The target was a bacterial ASCH domain-containing protein with this sequence: MKQATSPSVWWFEKNKEELPKVGDIAIVTDWNGNPKAIIRTTKVEIVKYKDITPEYAQLEGEGNKTLEYWKKVHWDYYTEEMNKFGEKPNEEMKIVCEYFETIW

The starting binder was this nanobody (VHH), numbered sequentially along its chain: QVQLVESGGGLVQAGGSLRLSCAASGSIANANRLGWYRQAPGKQRELVAAIDRDLILRYADSVKGRFTLSRDNAKNTVYLQMNSLKPEDTAVYYCNVLSSGNYWGQGTQVTVSS

Predicted starting complex, target first:
């Protein structure tokens, strides 16, 4: 089960949104929009992209759960969000490591 | 290039309901994030409701239980059902889709009279 998500700090700054906070509640849906779970944020860490660990990649649970896969997928993801502004990701960029637990 | 057109705004009495629609000119199925933001005069734009690629749906605390975000991927349309409206909900509501770029509509005015 996915237990973390990794938005960029850049995205929050560009959109003037507050970072997630411990205790925040969100709803996980299926593809059709039906609620499937309720999650609560348990920890928020700011980590440089280059410092993301294999343990974190496995916990987030994307693809084959390897760091190599995590880095590929997330580099592409950050590239998509930054391109509109003429910007590019880099190894020193800050990542929000938002951990959560399922509460329903 | 994706174009977003909002509709469904207007004037409504407190306690009433409105349904906002946002028609996209391209696919929204694989968007990194999509949803609604709002901006009242003299205030910063704030999140109302959004869903990301991980299918995590978040609402602002001020609208939880009253607003419902939904989408129809076949019609490339995002909806915001707004119930139990309050004067404090008065704002311009913007549709946002983050996909191959960061796209915003021009906004639709929602005015809630007391």
């Amino acid at each position: 089960m996915k237990q973390a998500t990794s938005p960029s700090v850049w995205w929050f700054e560009k959109n003037k949104e507050e970072l997630p906070k411990v205790g925040d509640i969100a709803i996980v849906t299926d593809w059709n929009g039906n609620p499937k779970a309720i999650i609560r944020t348990t920890k928020v860490e700011i980590v440089k992209y280059k410092d993301i660990t294999p343990e974190y990649a496995q916990l987030e649970g994307e693809g084959n759960k390897t760091l190599e896969y995590w880095k590929k997928v997330h580099w592409d993801y950050y590239t998509e969000e930054m391109n509109k502004f003429g910007e590019k990701p880099n190894e020193e960029m800050k990542i929000v490591c938002e951990y959560f637990e399922t509460i329903w | 290039q994706v174009q977003l057109v909002e509709s469904g705004g207007g004037l409504v009495q407190a306690g009433g309901s409105l349904r906002l629609s946002c028609a996209a000119s391209g696919s929204i199925a694989n968007a990194n994030r999509l949803g609604w933001y709002r901006q009242a005069p003299g205030k910063q734009r704030e999140l109302v409701a959004a869903i990301d690629r991980d299918l995590i749906l978040r609402y602002a605390d001020s609208v939880k239980g009253r607003f419902t975000l939904s989408r129809d991927n076949a019609k490339n349309t995002v909806y915001l059902q707004m119930n139990s409206l309050k004067p404090e909900d008065t704002a311009v509501y913007y549709c946002n889709v983050l996909s191959s770029g960061n796209y915003w509509g021009q906004g639709t005015q929602v005015t809630v009279s007391s």

All structures here were modeled rather than measured, so read every effect on binding as a prediction.

The first mutant incorporated L55->Y in CDR2, which left predicted affinity about the same. The binder's L55 had formed a backbone-to-backbone hydrogen bond with target T29 and packed against T29, D30 and W31. Tyrosine kept the bond but packed only against W31. A main-chain bond does not require a particular side chain, which may explain the tolerance. The starting design remained the current lead.

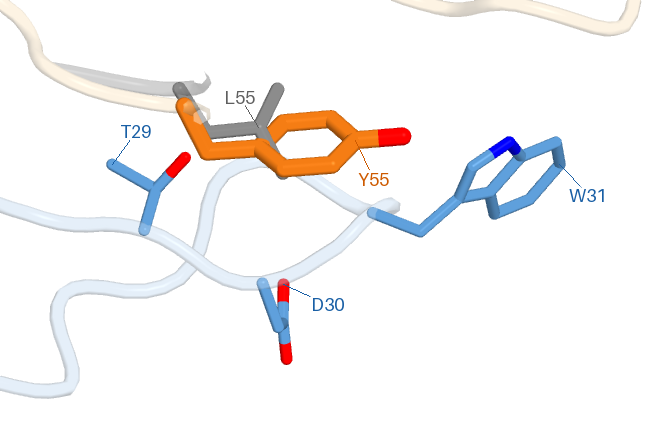
L55->Y beside target T29, D30 and W31, with the old side chain in gray, the new one in orange and target residues in blue. Here and below, any dashes link polar atoms that lie close in one sampled model; the text goes by what most predictions agree on, which may be fewer bonds.

The outcome of R33->K in CDR1 with S100->D in CDR3 was weaker predicted binding. The binder's R33 had rested against target W11 and formed a salt bridge with E17, while its S100 had no stable contact. The mutant could not be placed on the target with confidence, even though lysine keeps the positive charge. Either substitution could have been responsible, and both were dropped.

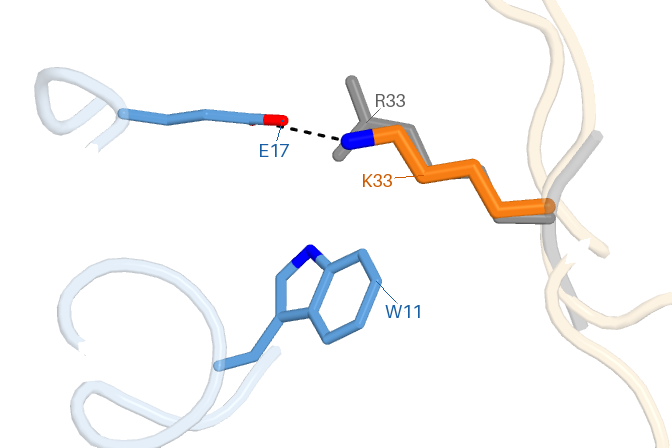
R33->K with target W11 and E17.

The binder was next altered by L98->T in CDR3, and its modeled grip on the target tightened. Leucine had packed against target W11, whereas threonine lay against E81. A smaller side chain with a hydroxyl group plausibly suited a spot bordered by a charged residue as well as an aromatic ring. This mutant became the current lead.

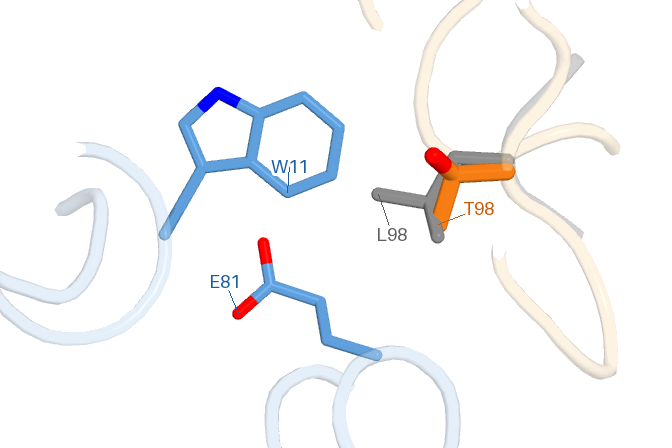
L98->T with target W11 and E81.

For N32->D in CDR1, the takeaway was that predicted binding deteriorated. The binder's N32 had packed against target Y77 and hydrogen-bonded to E80, but aspartate held no lasting contact. The two side chains are nearly the same shape, so the likely cause was exchanging a hydrogen-bond donor for a negative charge beside a glutamate. Asparagine was retained.

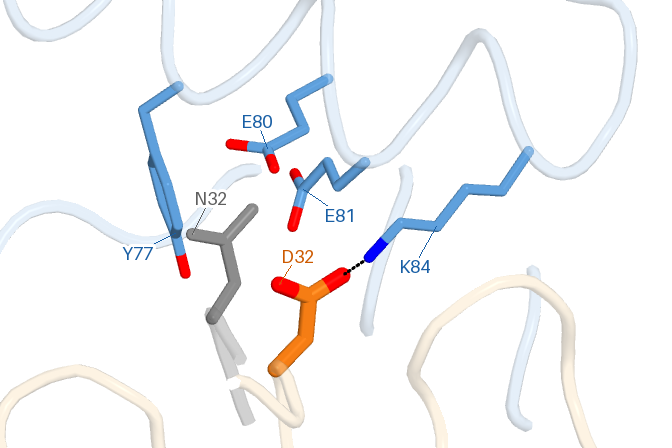
N32->D with target Y77, E80, E81 and K84.

When N32->F and R33->I were made together in CDR1, computed affinity fell sharply. The original pair had engaged target Y77, E80, W11 and E17, and the mutant had no reliable modeled position. Neither hydrophobic side chain can hydrogen-bond to a glutamate, which may have contributed, though their effects could not be separated. The current lead was unchanged.

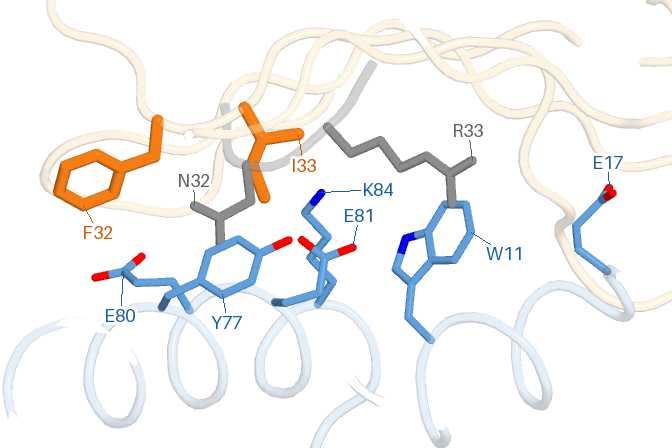
N32->F and R33->I with target W11, E17, Y77, E80, E81 and K84.

Incorporating N32->Y reduced predicted affinity. Tyrosine still hydrogen-bonded to target E80, but packed against that residue instead of Y77. Elsewhere, binder I56 left target F100, binder R71 gained a hydrogen bond to the backbone of target W31, and a like-charge pairing between binder D54 and target E60 gave way to one between binder D61 and target D24. The bulky ring may have shifted how the nanobody sat, and it was not kept.

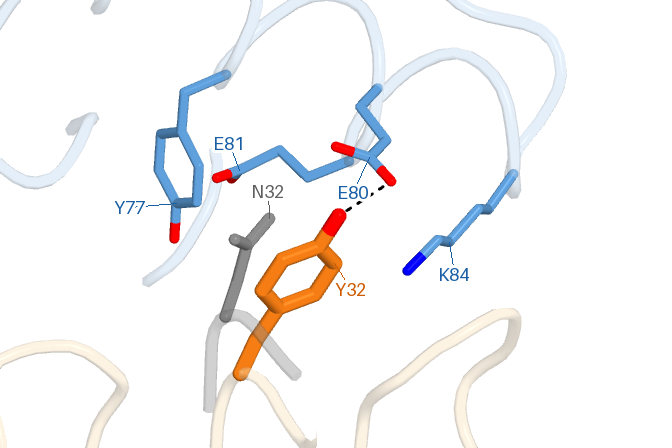
N32->Y with target Y77, E80, E81 and K84.

The outcome of R33->S was a large predicted loss of binding. Serine kept neither arginine's packing against target W11 nor its salt bridge with E17, and an added backbone hydrogen bond from binder L55 to target T29 did not compensate. Serine was probably too short to reach this part of the target. Arginine stayed.

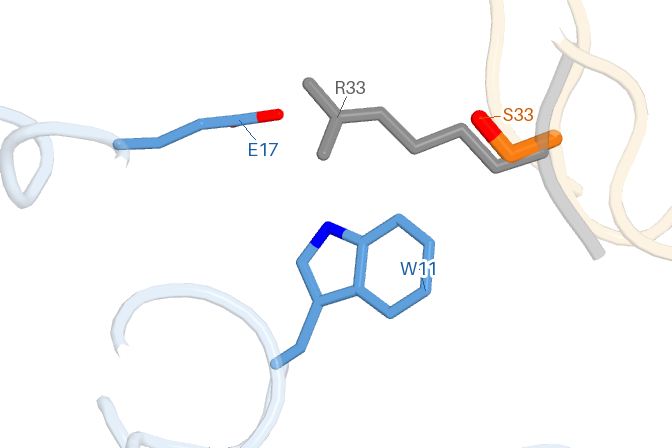
R33->S with target W11 and E17.

CDR3 was then altered by N96->R and S99->P, and the binder's predicted hold grew firmer. Its N96 had only grazed target W11, while the longer arginine reached N15 with a hydrogen bond. Its S99 had brushed target E80, while proline packed against the helical residues E80, E81 and K84, perhaps also stiffening the loop. Binder N32 switched its hydrogen bond from target E80 to E81. Neither substitution could be credited alone, and both entered the current lead.

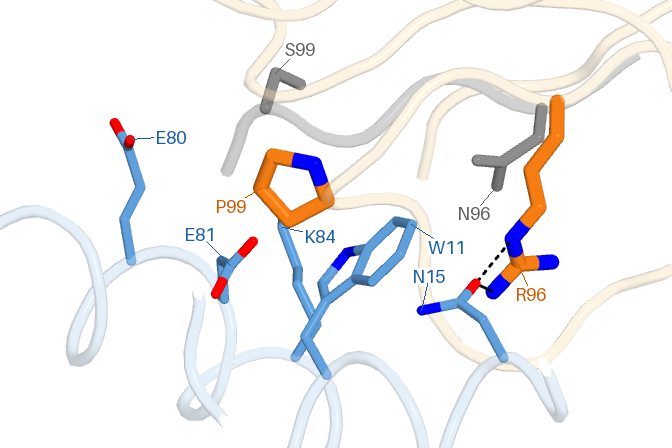
N96->R and S99->P with target W11, N15, E80, E81 and K84.

The takeaway for N32->V with R58->N in CDR2 was that modeled binding deteriorated severely. Binder N32 had packed against target Y77 and E81 and hydrogen-bonded to the latter, while binder R58 formed a salt bridge with target E98. The mutant's placement was too uncertain to assign contacts. Valine lacks a side-chain donor and asparagine lacks the charge, so either could have hurt. The pair was discarded.

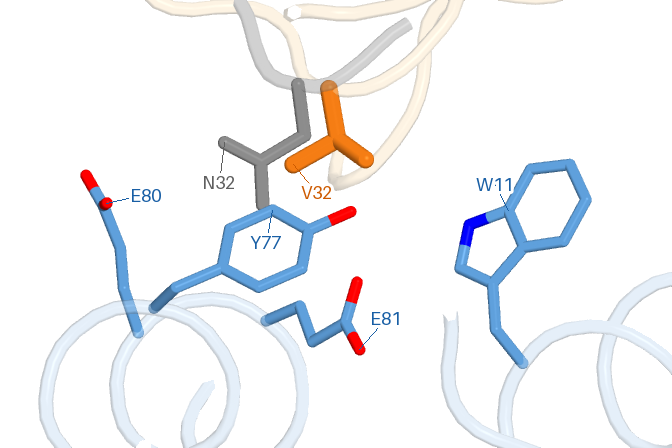
N32->V with target W11, Y77, E80 and E81.

Where N32->Y was combined with the reversion T98->L, predicted affinity dropped steeply. Tyrosine packed against target Y77 but lost asparagine's contacts with E81, and binder P99 also left E81. Leucine packed against target W11, which threonine had only skimmed in the current lead, and binder I51 gained contact with target T29. This added packing did not rescue the mutant. The result agreed with the earlier single substitutions at both positions, and neither residue was adopted.

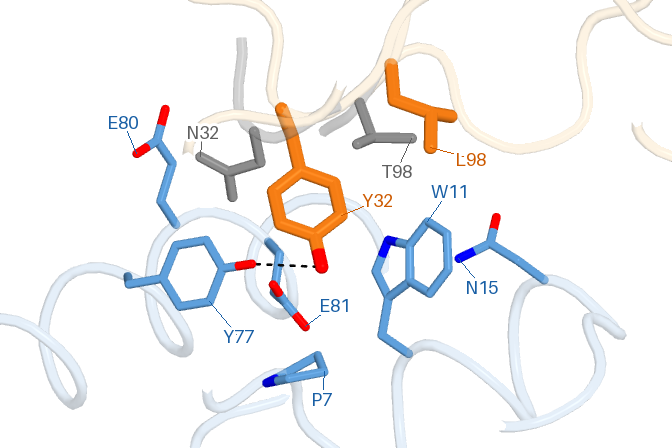
N32->Y and T98->L with target P7, W11, N15, Y77, E80 and E81.

Incorporating R58->L and P99->H greatly reduced expected affinity. Leucine could not reproduce arginine's salt bridge with target E98, and histidine replaced the compact ring that had lain against target E80, E81 and K84. No dependable arrangement of the complex emerged, so the share of each substitution remained unknown. The current lead stood.

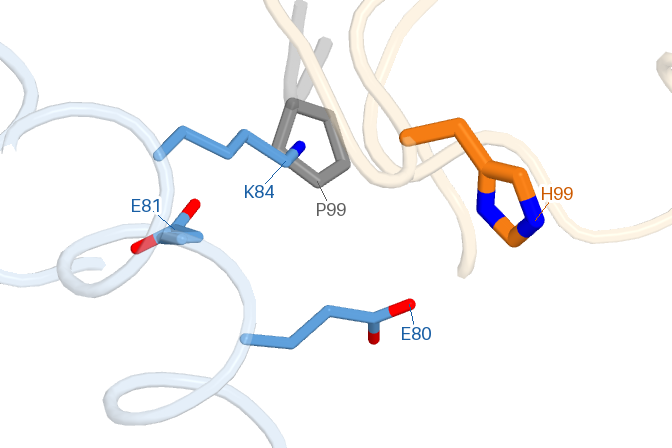
P99->H with target E80, E81 and K84.

The outcome of R33->Y with G101->A in CDR3 was a major loss of computed binding. Tyrosine still packed against target W11 and made a hydrogen bond to E17 in place of the salt bridge. Alanine packed against target F85, where glycine had only brushed K84 and F85, and binder I51 met target T29. These contacts did not readily explain so large a decline. Both substitutions were set aside.

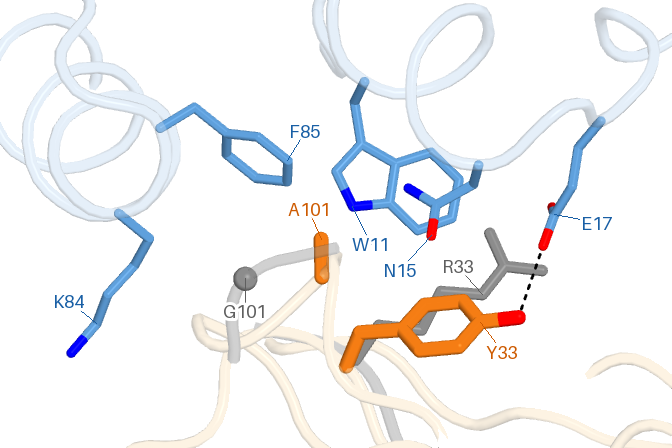
R33->Y and G101->A with target W11, N15, E17, K84 and F85.

The binder was altered by R33->W alone, and its predicted grip loosened markedly. Tryptophan packed against target W11 but did not engage E17. Binder N32 also lost its hydrogen bond to target E81, and binder R53 its salt bridge with target E80, although binder L55 gained a backbone hydrogen bond to target T29. The large ring may have disturbed neighboring contacts, and it was not carried forward.

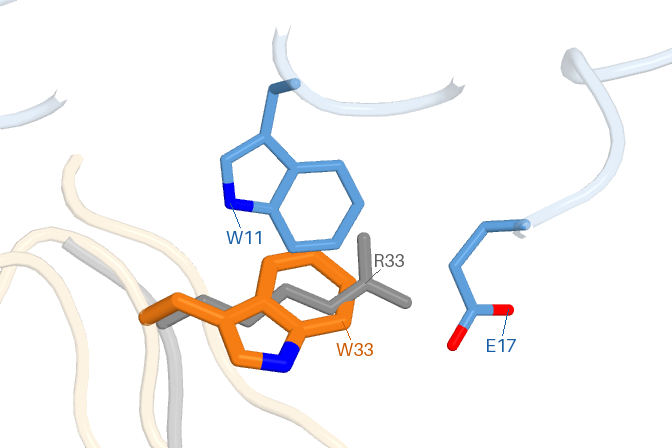
R33->W with target W11 and E17.

For R53->Y in CDR2 with S100->N, the takeaway was that predicted binding improved. Binder position 53 traded a salt bridge with target E80 for packing against Y77, while position 100 still only grazed target K84. Binder N32 regained its hydrogen bond to target E80, and binder K64 bonded to the backbone of target I25. Binder D54 was no longer close to the like charges of target E60 and E62, though binder D61 approached target D24. Aromatic packing and reduced repulsion were plausible contributors, but neither substitution was tested alone. Both joined the current lead.

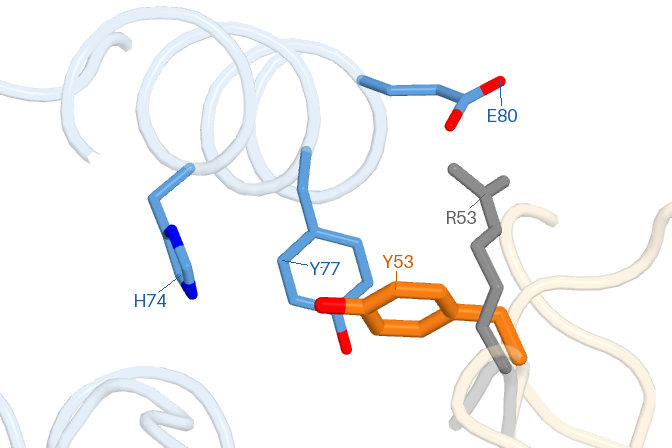
R53->Y with target H74, Y77 and E80.

When P99->I was made, modeled affinity plunged. Proline had packed against target E80, E81 and K84, whereas the isoleucine mutant could not be positioned with any certainty. Since isoleucine is also nonpolar, proline's compact shape or its restraint on the CDR3 backbone probably mattered more than hydrophobicity. Proline was kept.

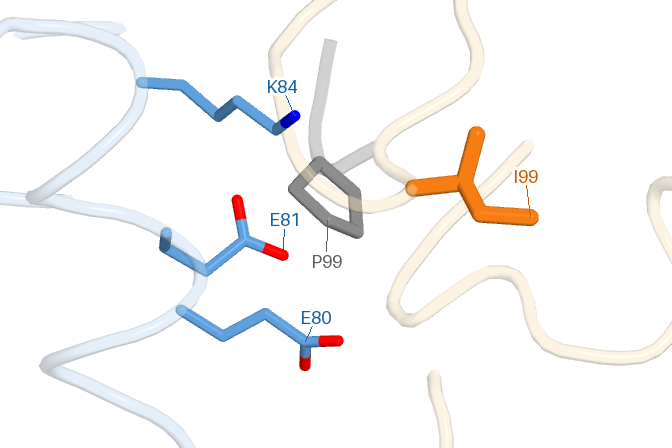
P99->I laid onto the earlier design's pose, with target E80, E81 and K84.

Incorporating Y53->A and D54->S in CDR2 lowered predicted affinity. Alanine lost tyrosine's packing against target Y77. Serine still touched target K2, but lacked aspartate's salt bridge to it and hydrogen bond to T5. Binder N32 also lost its hydrogen bonds to target E80 and E81 and its packing against E81. Shortening these neighbors may have left this side of the interface less supported, and the pair was rejected.

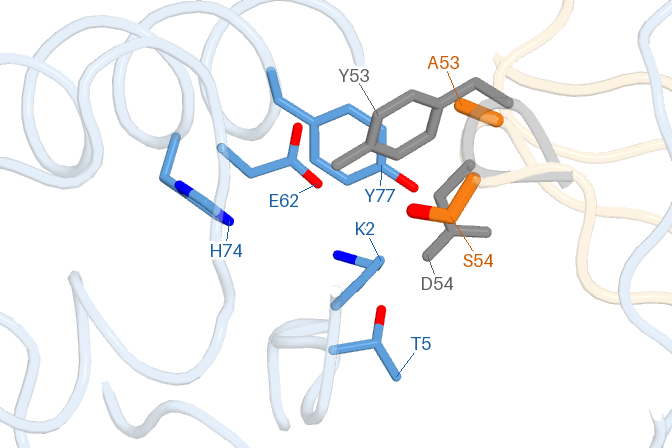
Y53->A and D54->S with target K2, T5, E62, H74 and Y77.

The outcome of R33->H was no real change in predicted binding. Histidine kept the packing against target W11 without the salt bridge to E17. Binder Y53 gained a hydrogen bond to the backbone of target S6, but binder N32 left target E81, binder L55 stopped packing against target T29, and binder D54 again neared target E60 and E62. The salt bridge thus seemed dispensable in this background. Histidine may have been long enough to reach W11 without crowding, though the contacts did not fully explain its tolerance. The current lead kept arginine.

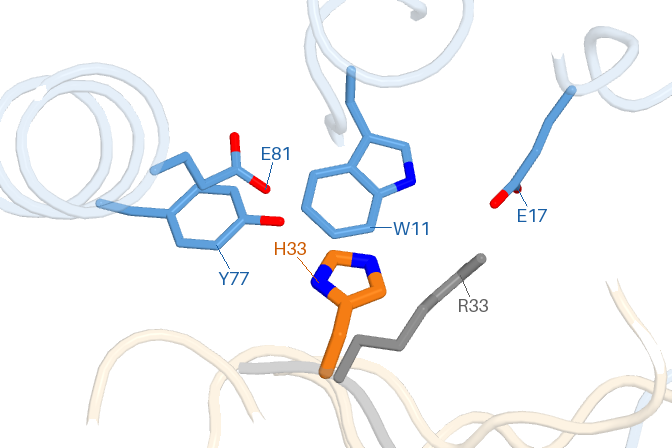
R33->H with target W11, E17, Y77 and E81.

The best design overall carried R53->Y, N96->R, L98->T, S99->P and S100->N. It was predicted to bind far better than the starting nanobody, with a confidently modeled interface.

Its sequence was: QVQLVESGGGLVQAGGSLRLSCAASGSIANANRLGWYRQAPGKQRELVAAIDYDLILRYADSVKGRFTLSRDNAKNTVYLQMNSLKPEDTAVYYCRVTPNGNYWGQGTQVTVSS

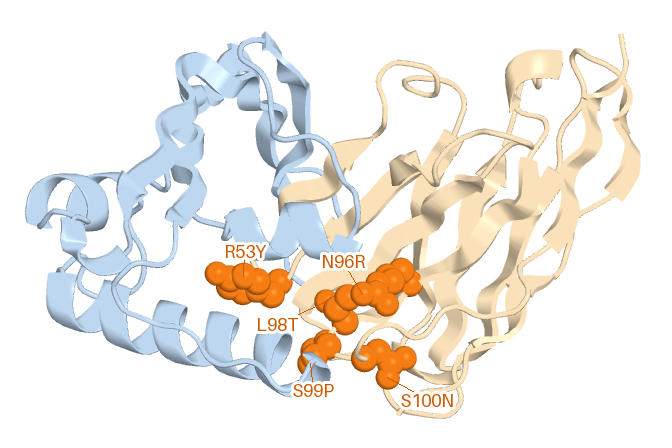
The final complex, with the target in pale blue, the binder in pale orange and the side chains that differ from the start as orange spheres.

Against this target, the predictions favored a CDR2 that paired with a target strand, through backbone hydrogen bonds from binder L55 and L57 to target T29 and I27. Position 55 accepted leucine or tyrosine, and binder I56 packed against target T5, I39 and F100. Binder D54 and R58 supplied charges complementary to target K2 and E98, although they were only replaced alongside other residues.

On the helical surface around target Y77, E80, E81 and K84, the models preferred a small, neutral hydrogen-bond donor at binder position 32 and proline at 99. Threonine beat leucine at 98, finally packing against target W11 and hydrogen-bonding to E81. Tyrosine at 53, against target Y77, and arginine at 96, reaching target N15, each arrived in a favorable pair of substitutions. Near target W11 and E17, binder position 33 did best with arginine or histidine, with framework residues Y37 and L47 also covering E17 in the final design.

The predictions argued against a negative charge or a bulky ring at binder position 32, serine or tryptophan at 33, and isoleucine at 99. Every mutant that put a large aromatic residue at 32 or 33 was predicted to bind worse, even when it gained contacts elsewhere.